# Redesigning a nanobody against an ArsR/SmtB transcription factor

The target is an ArsR/SmtB family transcription factor from Haladaptatus.

Target sequence: MVQSESRRLDAVFSALSDRKRRRIIDHLSKETDGTATVSELAALSDDPTHSQVHLRHVHLPRLNETKLVEYDARSETVRYRGNQSLEKVISCCLDSDPAL

Starting nanobody, numbered sequentially along the chain: QVQLVESGGGLAKPGGSLRLSCVATGTSISNGFSGWYRQAPGKDRELVAEILDDGTKKYADSVKGRFTISRDDAKNAVYLQMSDLKSEDTAVYYCNILVKLGDDYDDDYELYWGQGTRVTVSS

Predicted structure:
Amino acid sequence: MVQSESRRLDAVFSALSDRKRRRIIDHLSKETDGTATVSELAALSDDPTHSQVHLRHVHLPRLNETKLVEYDARSETVRYRGNQSLEKVISCCLDSDPAL
Amino acid sequence: QVQLVESGGGLAKPGGSLRLSCVATGTSISNGFSGWYRQAPGKDRELVAEILDDGTKKYADSVKGRFTISRDDAKNAVYLQMSDLKSEDTAVYYCNILVKLGDDYDDDYELYWGQGTRVTVSS
């Protein structure tokens, strides 16, 4: 129980250390239904073809590990879940990023 | 210096088979994620199949049960066996490799694409 929560916190901090993942979280948290497809997220980039590969293999799997999002690889749909106990930490990271 | 060369494309009839090959030089395919994508005219490039460095294989729903991805580390090559071909499989097929350049915390990756091989499925 304590071990699994500690590993989850490590995953959250690792996920939030990357600017692209912070932009994904920021975007999803502002969507009315909190969802997007890989295609839609990739289209926000200057290079969607490049971005979709990184989303599939790097960013979305790491965000999914945190439970901050739910990523369904079959439908390629991402849903924002957030984390009630970490809400202030997440807000602080997003608010502190001058690039967001 | 990294190059990916696709081959094996061509014309096929519905229900037919083709085998695509992708040979990498300048890097080892065991160092990253490799896959096959395709792009039909006027459409975005889409995932077909991918294989992770541990051998885990993933497929698009539209090709499950018909296509098989594999790799041969000794030949530094990745393959796509296509069976039961359909007209909607018509596209240019690209292989790629996403190579990790640093530690996990760096998230430093380099993506390479081949120039593509055309597959046409028509009756």

All structures and binding effects here are model predictions, and experiments might show something different.

## Step 1: Y109A + L111G

Relative to the starting design, Y109A + L111G makes the predicted interaction far weaker. In the binder's CDR3 loop, Tyr109 rests on the target's Val58, and Leu111 on its His50 and Val53. With both trimmed, the binder cannot be placed reliably. Lost hydrophobic contact is a likely cause, though the swaps can't be judged separately.

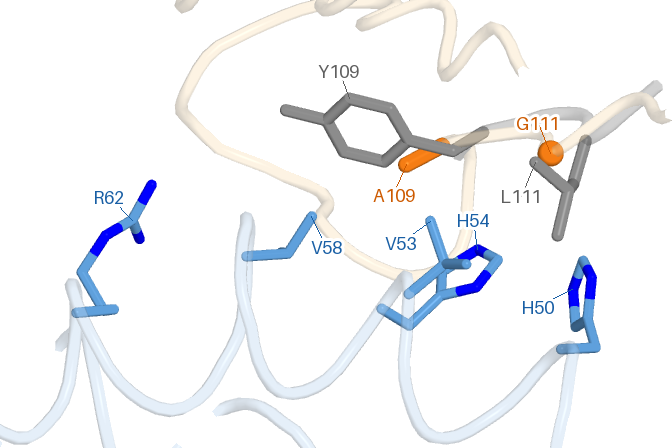
Y109A + L111G near the target's His50, Val53 and Val58, with old side chains gray, new ones orange and target residues blue. These views use one predicted model apiece and draw its polar contacts as dashes; the discussion ignores those that don't recur across predictions.

## Step 2: D104N + D107F

For D104N + D107F, predicted affinity holds roughly steady, so the incumbent stays. CDR3 gives up Asp104's backbone hydrogen bond to the target's Arg62, and Asp107's salt bridges to the target's Arg21 and Arg62. Phe107 only grazes Arg62. Those bonds may be worth little, or escaping the repulsion between Asp107 and the target's Asp18 may offset their loss.

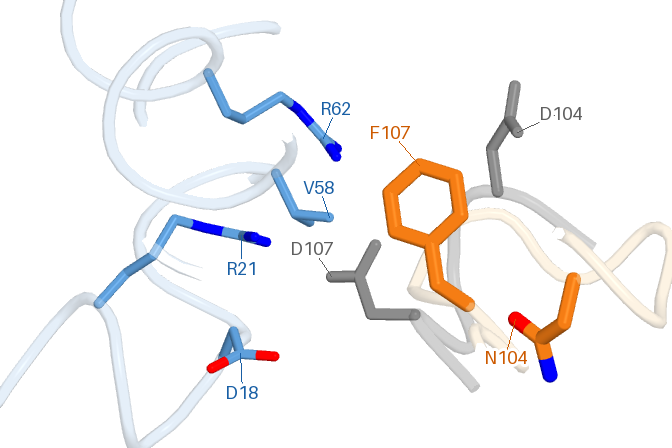
D104N + D107F beside the target's Asp18, Arg21 and Arg62.

## Step 3: E50P

The expected effect of E50P is strongly detrimental. The binder's Glu50, at the start of CDR2, lies against the target's His57 and hydrogen bonds to it. The proline variant has no dependable binding mode, perhaps because proline lacks a backbone NH and fits poorly in a beta strand.

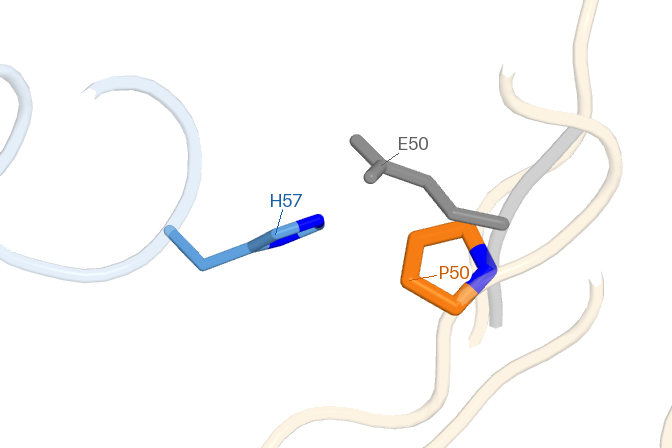
E50P next to the target's His57.

## Step 4: E50N

Versus the incumbent, E50N is predicted to bind far better, and it takes over. The binder's Asn50 still touches the target's His57 but loses the hydrogen bond, so that bond is evidently dispensable. A shorter, neutral side chain may be cheaper to bury here than a carboxylate, while sparing the backbone the strain of proline.

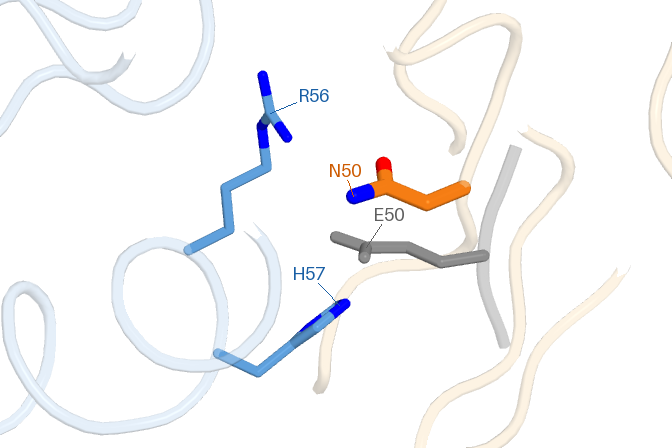
E50N with the target's Arg56 and His57.

## Step 5: N96G

The modelled N96G variant looks like a much worse binder than the incumbent. Asn96, at the base of CDR3, only brushes the target's Val53, yet with glycine the complex becomes uncertain. So small a contact doesn't explain the drop; glycine may loosen the loop's foundation.

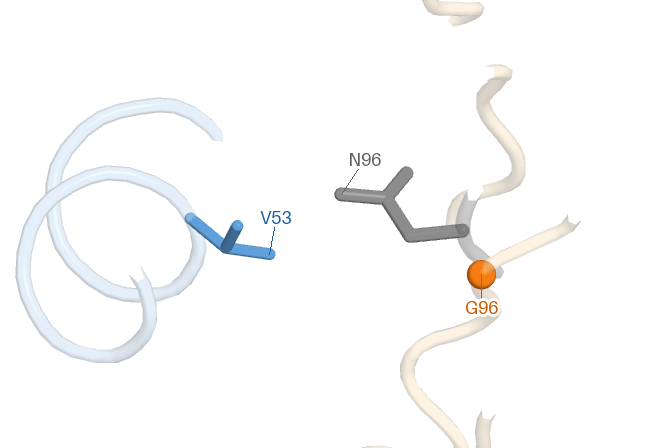
N96G near the target's Val53.

## Step 6: F33I

With F33I, computed target engagement falls sharply. Phe33 in CDR1 sits against the target's His57, and isoleucine keeps that contact. The difference is probably shape: a flat aromatic ring can meet a histidine in a way that a branched side chain cannot.

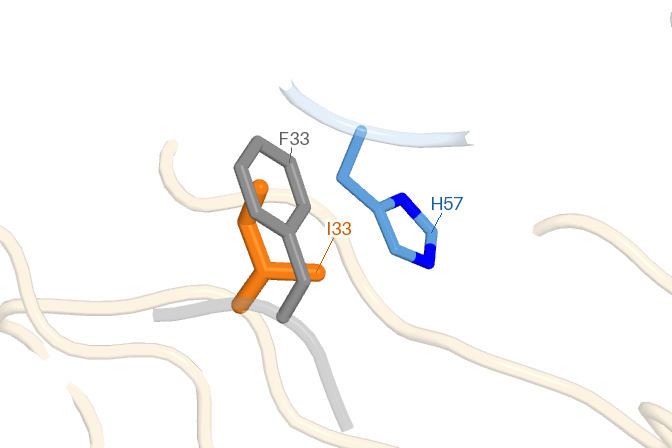
F33I against the target's His57.

## Step 7: F33L

F33L makes the predicted interaction much weaker than the incumbent's. The binder's Leu33 barely reaches the target's His57 and Val58. Together with the isoleucine result, this suggests that hydrophobicity alone can't replace the ring of Phe33, which stays.

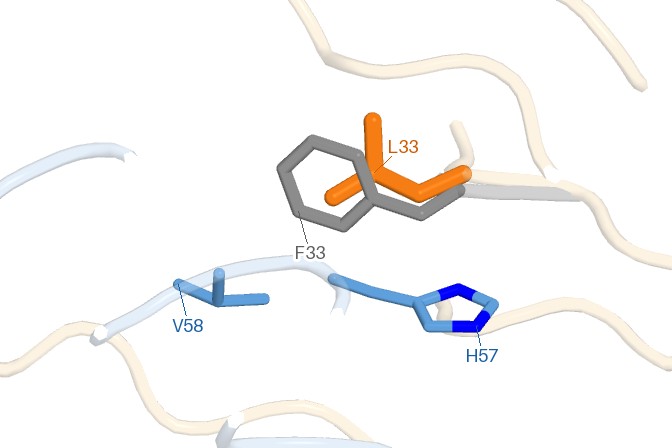
F33L near the target's His57 and Val58, with the old binder laid onto the new pose.

## Step 8: D53N + K58H

Predicted affinity improves with D53N + K58H, and this pair of CDR2 swaps is carried forward. The binder's Asp53 has no consistent partner, whereas Asn53 nestles against the target's His57, hydrogen bonding to its side chain and backbone. The binder's Lys58 lies on the target's Ala73 and Arg74; His58 lies on Arg74 and Glu76 and bonds to the Arg74 backbone.

Nearby, the binder's Leu52 reaches the target's Ala73 and its Thr56 bonds to Arg74, while its Asn50 eases off the target's His57. CDR2 seems better seated overall, but this step can't divide the credit.

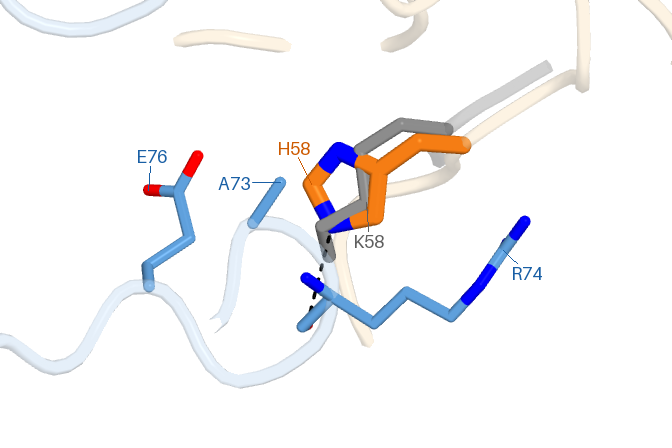
K58H beside the target's Ala73, Arg74 and Glu76.

## Step 9: N96P + L111P

N96P + L111P is expected to be very harmful to affinity. The binder's Asn96 skims the target's Val53, and its Leu111 covers the target's His50 and Val53. With prolines at both ends of CDR3, no convincing complex emerges. Either could distort the backbone, and the leucine's contact surface goes too.

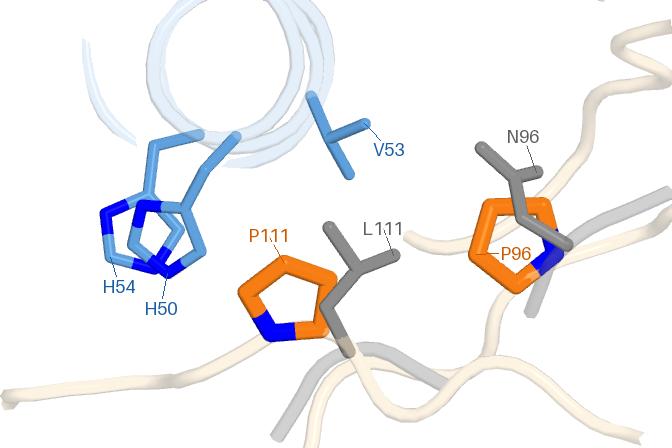
N96P + L111P near the target's His50, Val53 and His54.

## Step 10: L111E

On its own, L111E is predicted to bind far worse than the incumbent. The binder's Glu111 hydrogen bonds to the target's Ser51 and His54 and still touches Val53, which the binder's Asn96 now meets too. However, it leaves the target's His50, and the framework loses its hold: Tyr37 parts from the target's Gln52, and Arg45 from Thr49 and Gln52. The new bonds apparently can't pay for putting a charge on this nonpolar patch.

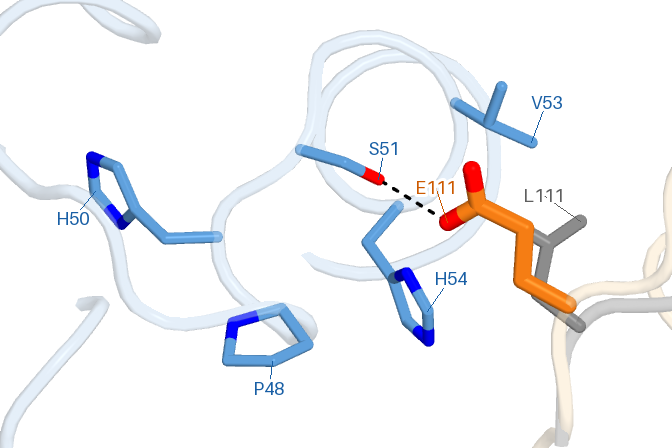
L111E among the target's His50, Ser51, Val53 and His54.

## Step 11: Y109W

In the model, Y109W looks neither better nor worse than the incumbent, so Tyr109 stays. Tryptophan leans on the target's Val58 just as tyrosine does. There seems to be room for a larger ring, but no reward for it.

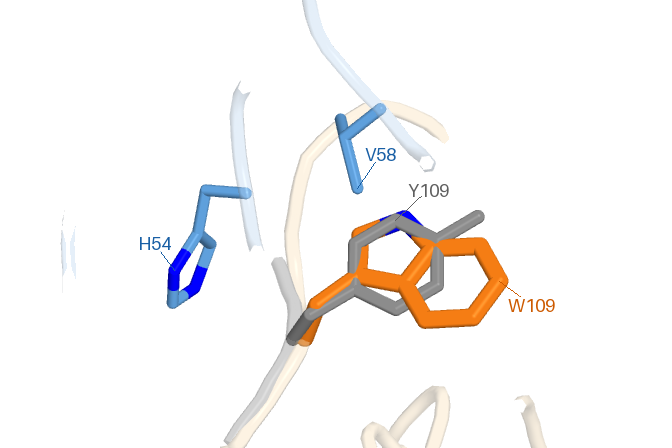
Y109W with the target's His54 and Val58.

## Step 12: D106P

D106P leaves computed engagement about level and is not kept. The binder's Asp106 only grazes the target's Arg62, and Pro106 makes no lasting contact. This part of CDR3 appears peripheral enough to tolerate even proline.

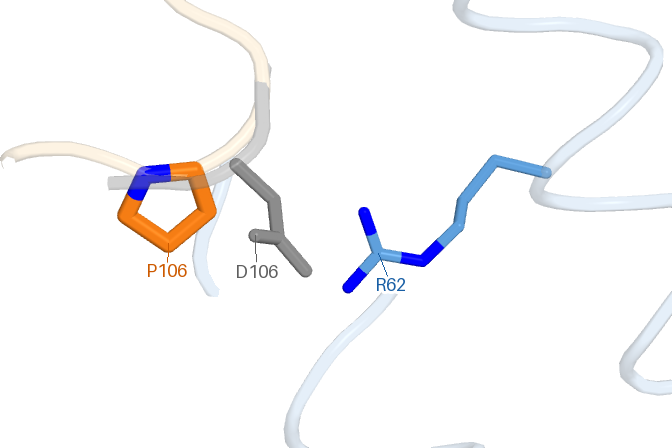
D106P near the target's Arg62.

## Step 13: H58R

Relative to the incumbent, H58R weakens the predicted interaction. The binder's Arg58 forms a salt bridge with the target's Glu76 and bonds to the backbone of Ala73 and Arg74. But it loses histidine's snug fit against Arg74, and the binder's Thr56 no longer bonds to that residue. A compact, mostly neutral ring may be a better neighbor for the target's arginine than a long positive side chain.

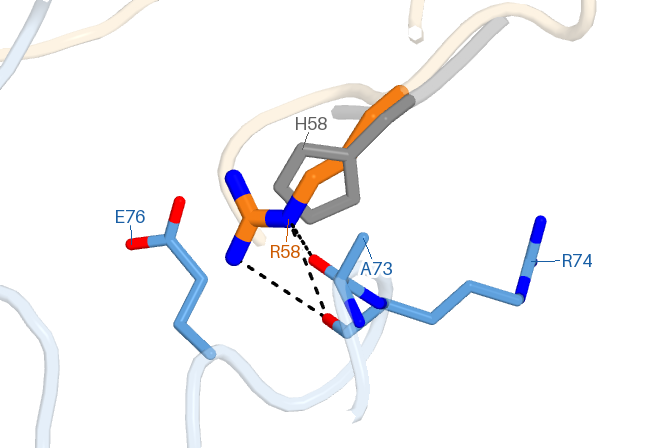
H58R beside the target's Ala73, Arg74 and Glu76.

## Step 14: F33L + D107N

For F33L + D107N, predicted affinity declines steeply. Asn107 removes a binder charge near the target's Asp18, Leu33 removes the ring facing the target's His57, and the resulting pose is unreliable. F33L was already very costly alone, so this says little about position 107.

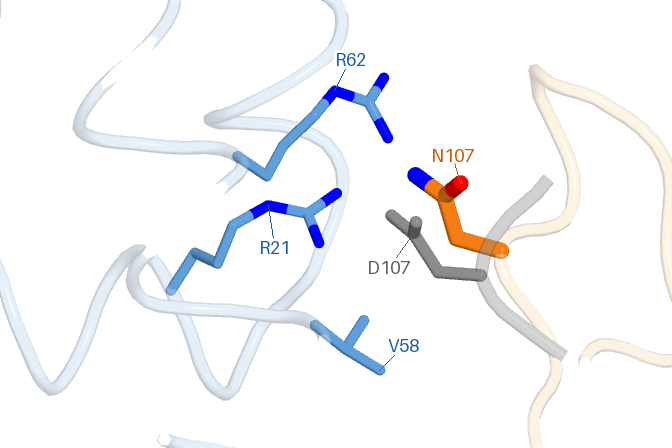
D107N near the target's Arg21, Val58 and Arg62, with the variant laid onto the earlier design's pose.

## Step 15: I51F

The expected effect of I51F is beneficial, and the variant becomes the incumbent. Both isoleucine and phenylalanine at this CDR2 position make only marginal contact with the target's His57, so contacts don't explain the gain. The larger side chain might brace the loop from within the nanobody.

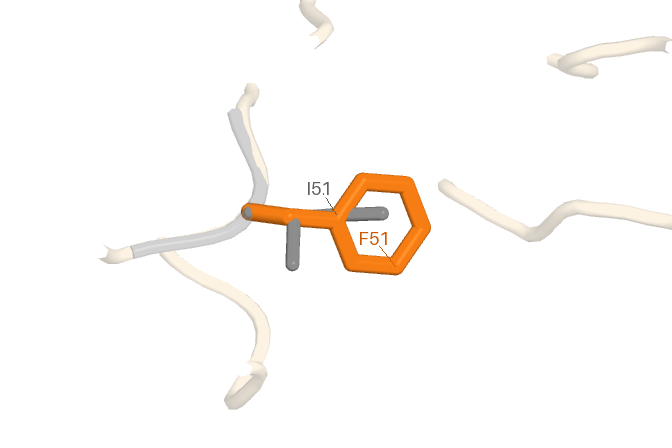
Close-up of I51F, with no target residue near enough to be drawn.

## Step 16: N53D

N53D, which restores the starting residue, is predicted to bind far worse than the incumbent. The binder's Asn53 bonds to the target's His57, but Asp53 instead forms a salt bridge with the target's Arg62, close to the like-charged Glu65.

The pose shifts. The binder's Tyr37 and Asn50 engage the target's His57 and its Phe33 meets Val58, while framework contacts with the target's Thr49 and Gln52 are lost. This single swap shows that Asn53 matters in the current design, plausibly because its amide can donate hydrogen bonds and a carboxylate cannot.

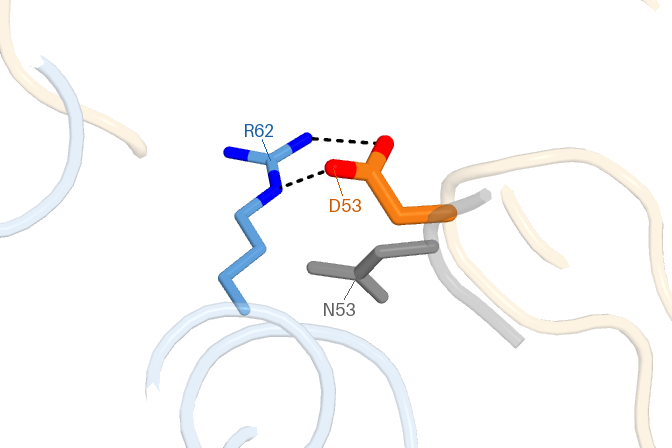
N53D with the target's Arg62, the old binder laid onto the new pose.

## Step 17: N50L + L98H

The N50L + L98H variant looks like a far poorer binder in the model, with no trustworthy pose. The binder's Asn50 lightly touches the target's Arg56 and His57, while Leu98 in CDR3 fits against the target's Val53, His54 and His57. A polar ring may disrupt that fit, or Leu50 may sit badly; the pairing hides which.

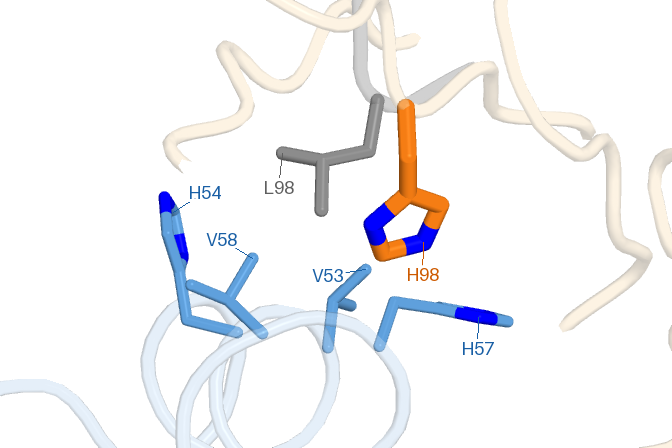
L98H near the target's Val53, His54 and His57, with the variant laid onto the earlier design's pose.

## Step 18: L98I + Y109F

With L98I + Y109F, computed engagement is comparable to the incumbent's, and neither swap is kept. The binder's Ile98 retains the target's Val53, His54 and His57, and Phe109 retains Val58. Hydrophobic bulk seems to count for more here than exact branching or the tyrosine hydroxyl.

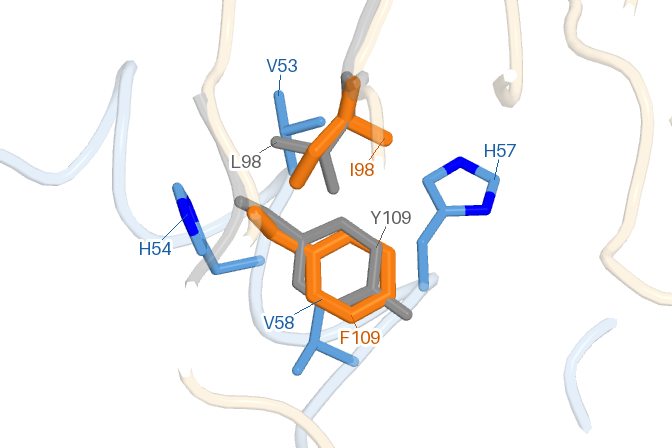
L98I + Y109F against the target's Val53, His54, His57 and Val58.

## Step 19: K57L

K57L makes the predicted interaction neither stronger nor weaker, and the incumbent stays. The binder's residue 57 bonds to the target's Arg74 through its backbone, which leucine does as well as lysine. That probably explains why the side chain makes little difference.

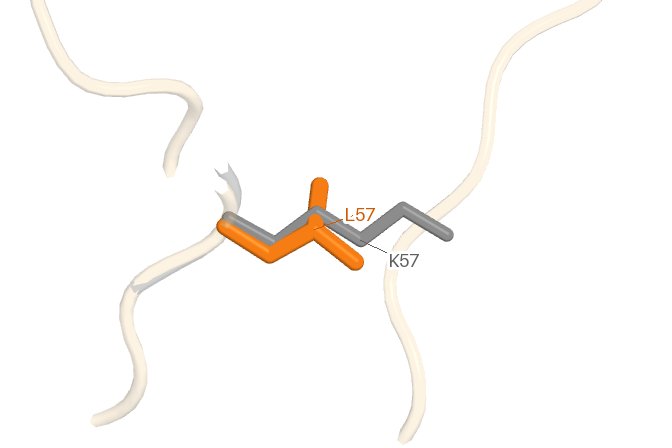
Close-up of K57L, with no target residue within drawing range.

## The final design

The best design overall carries E50N + I51F + D53N + K58H, all in CDR2. It is predicted to bind far better than the start, with a confidently modelled interface.

Final sequence: QVQLVESGGGLAKPGGSLRLSCVATGTSISNGFSGWYRQAPGKDRELVANFLNDGTKHYADSVKGRFTISRDDAKNAVYLQMSDLKSEDTAVYYCNILVKLGDDYDDDYELYWGQGTRVTVSS

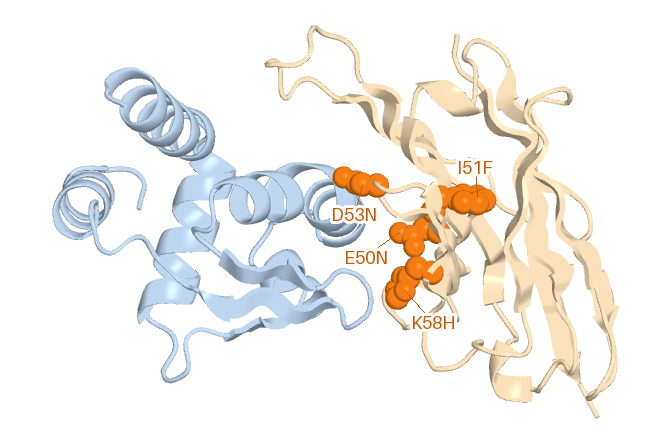
The final complex, with the target pale blue, the binder pale orange and side chains that differ from the start as orange spheres.

## What this target wants

The predictions favor a binder that surrounds the target's His57 with an aromatic ring at 33 and neutral amides at 50 and 53. Along the same helix, the target's Val53, His54 and Val58 suit hydrophobic partners: leucine or isoleucine at binder position 98, leucine at 111, and an aromatic at 109. Framework residues Tyr37, Arg45, Leu47 and Trp113 complete the modelled grip from the target's Thr49 to Arg56.

At the target's Arg74, the predictions prefer histidine to arginine at binder position 58, supported by Leu52, Thr56 and the backbone of 57. They also favor phenylalanine at 51, for reasons the contacts leave open. The CDR3 aspartates at 104, 106 and 107 look more negotiable.

The predictions argue against acidic residues at binder positions 50, 53 and 111, aliphatic replacements for Phe33, proline at 50 and glycine at 96. A new salt bridge or hydrogen bond is not enough to recommend a swap here, especially when it displaces contacts the binder already has.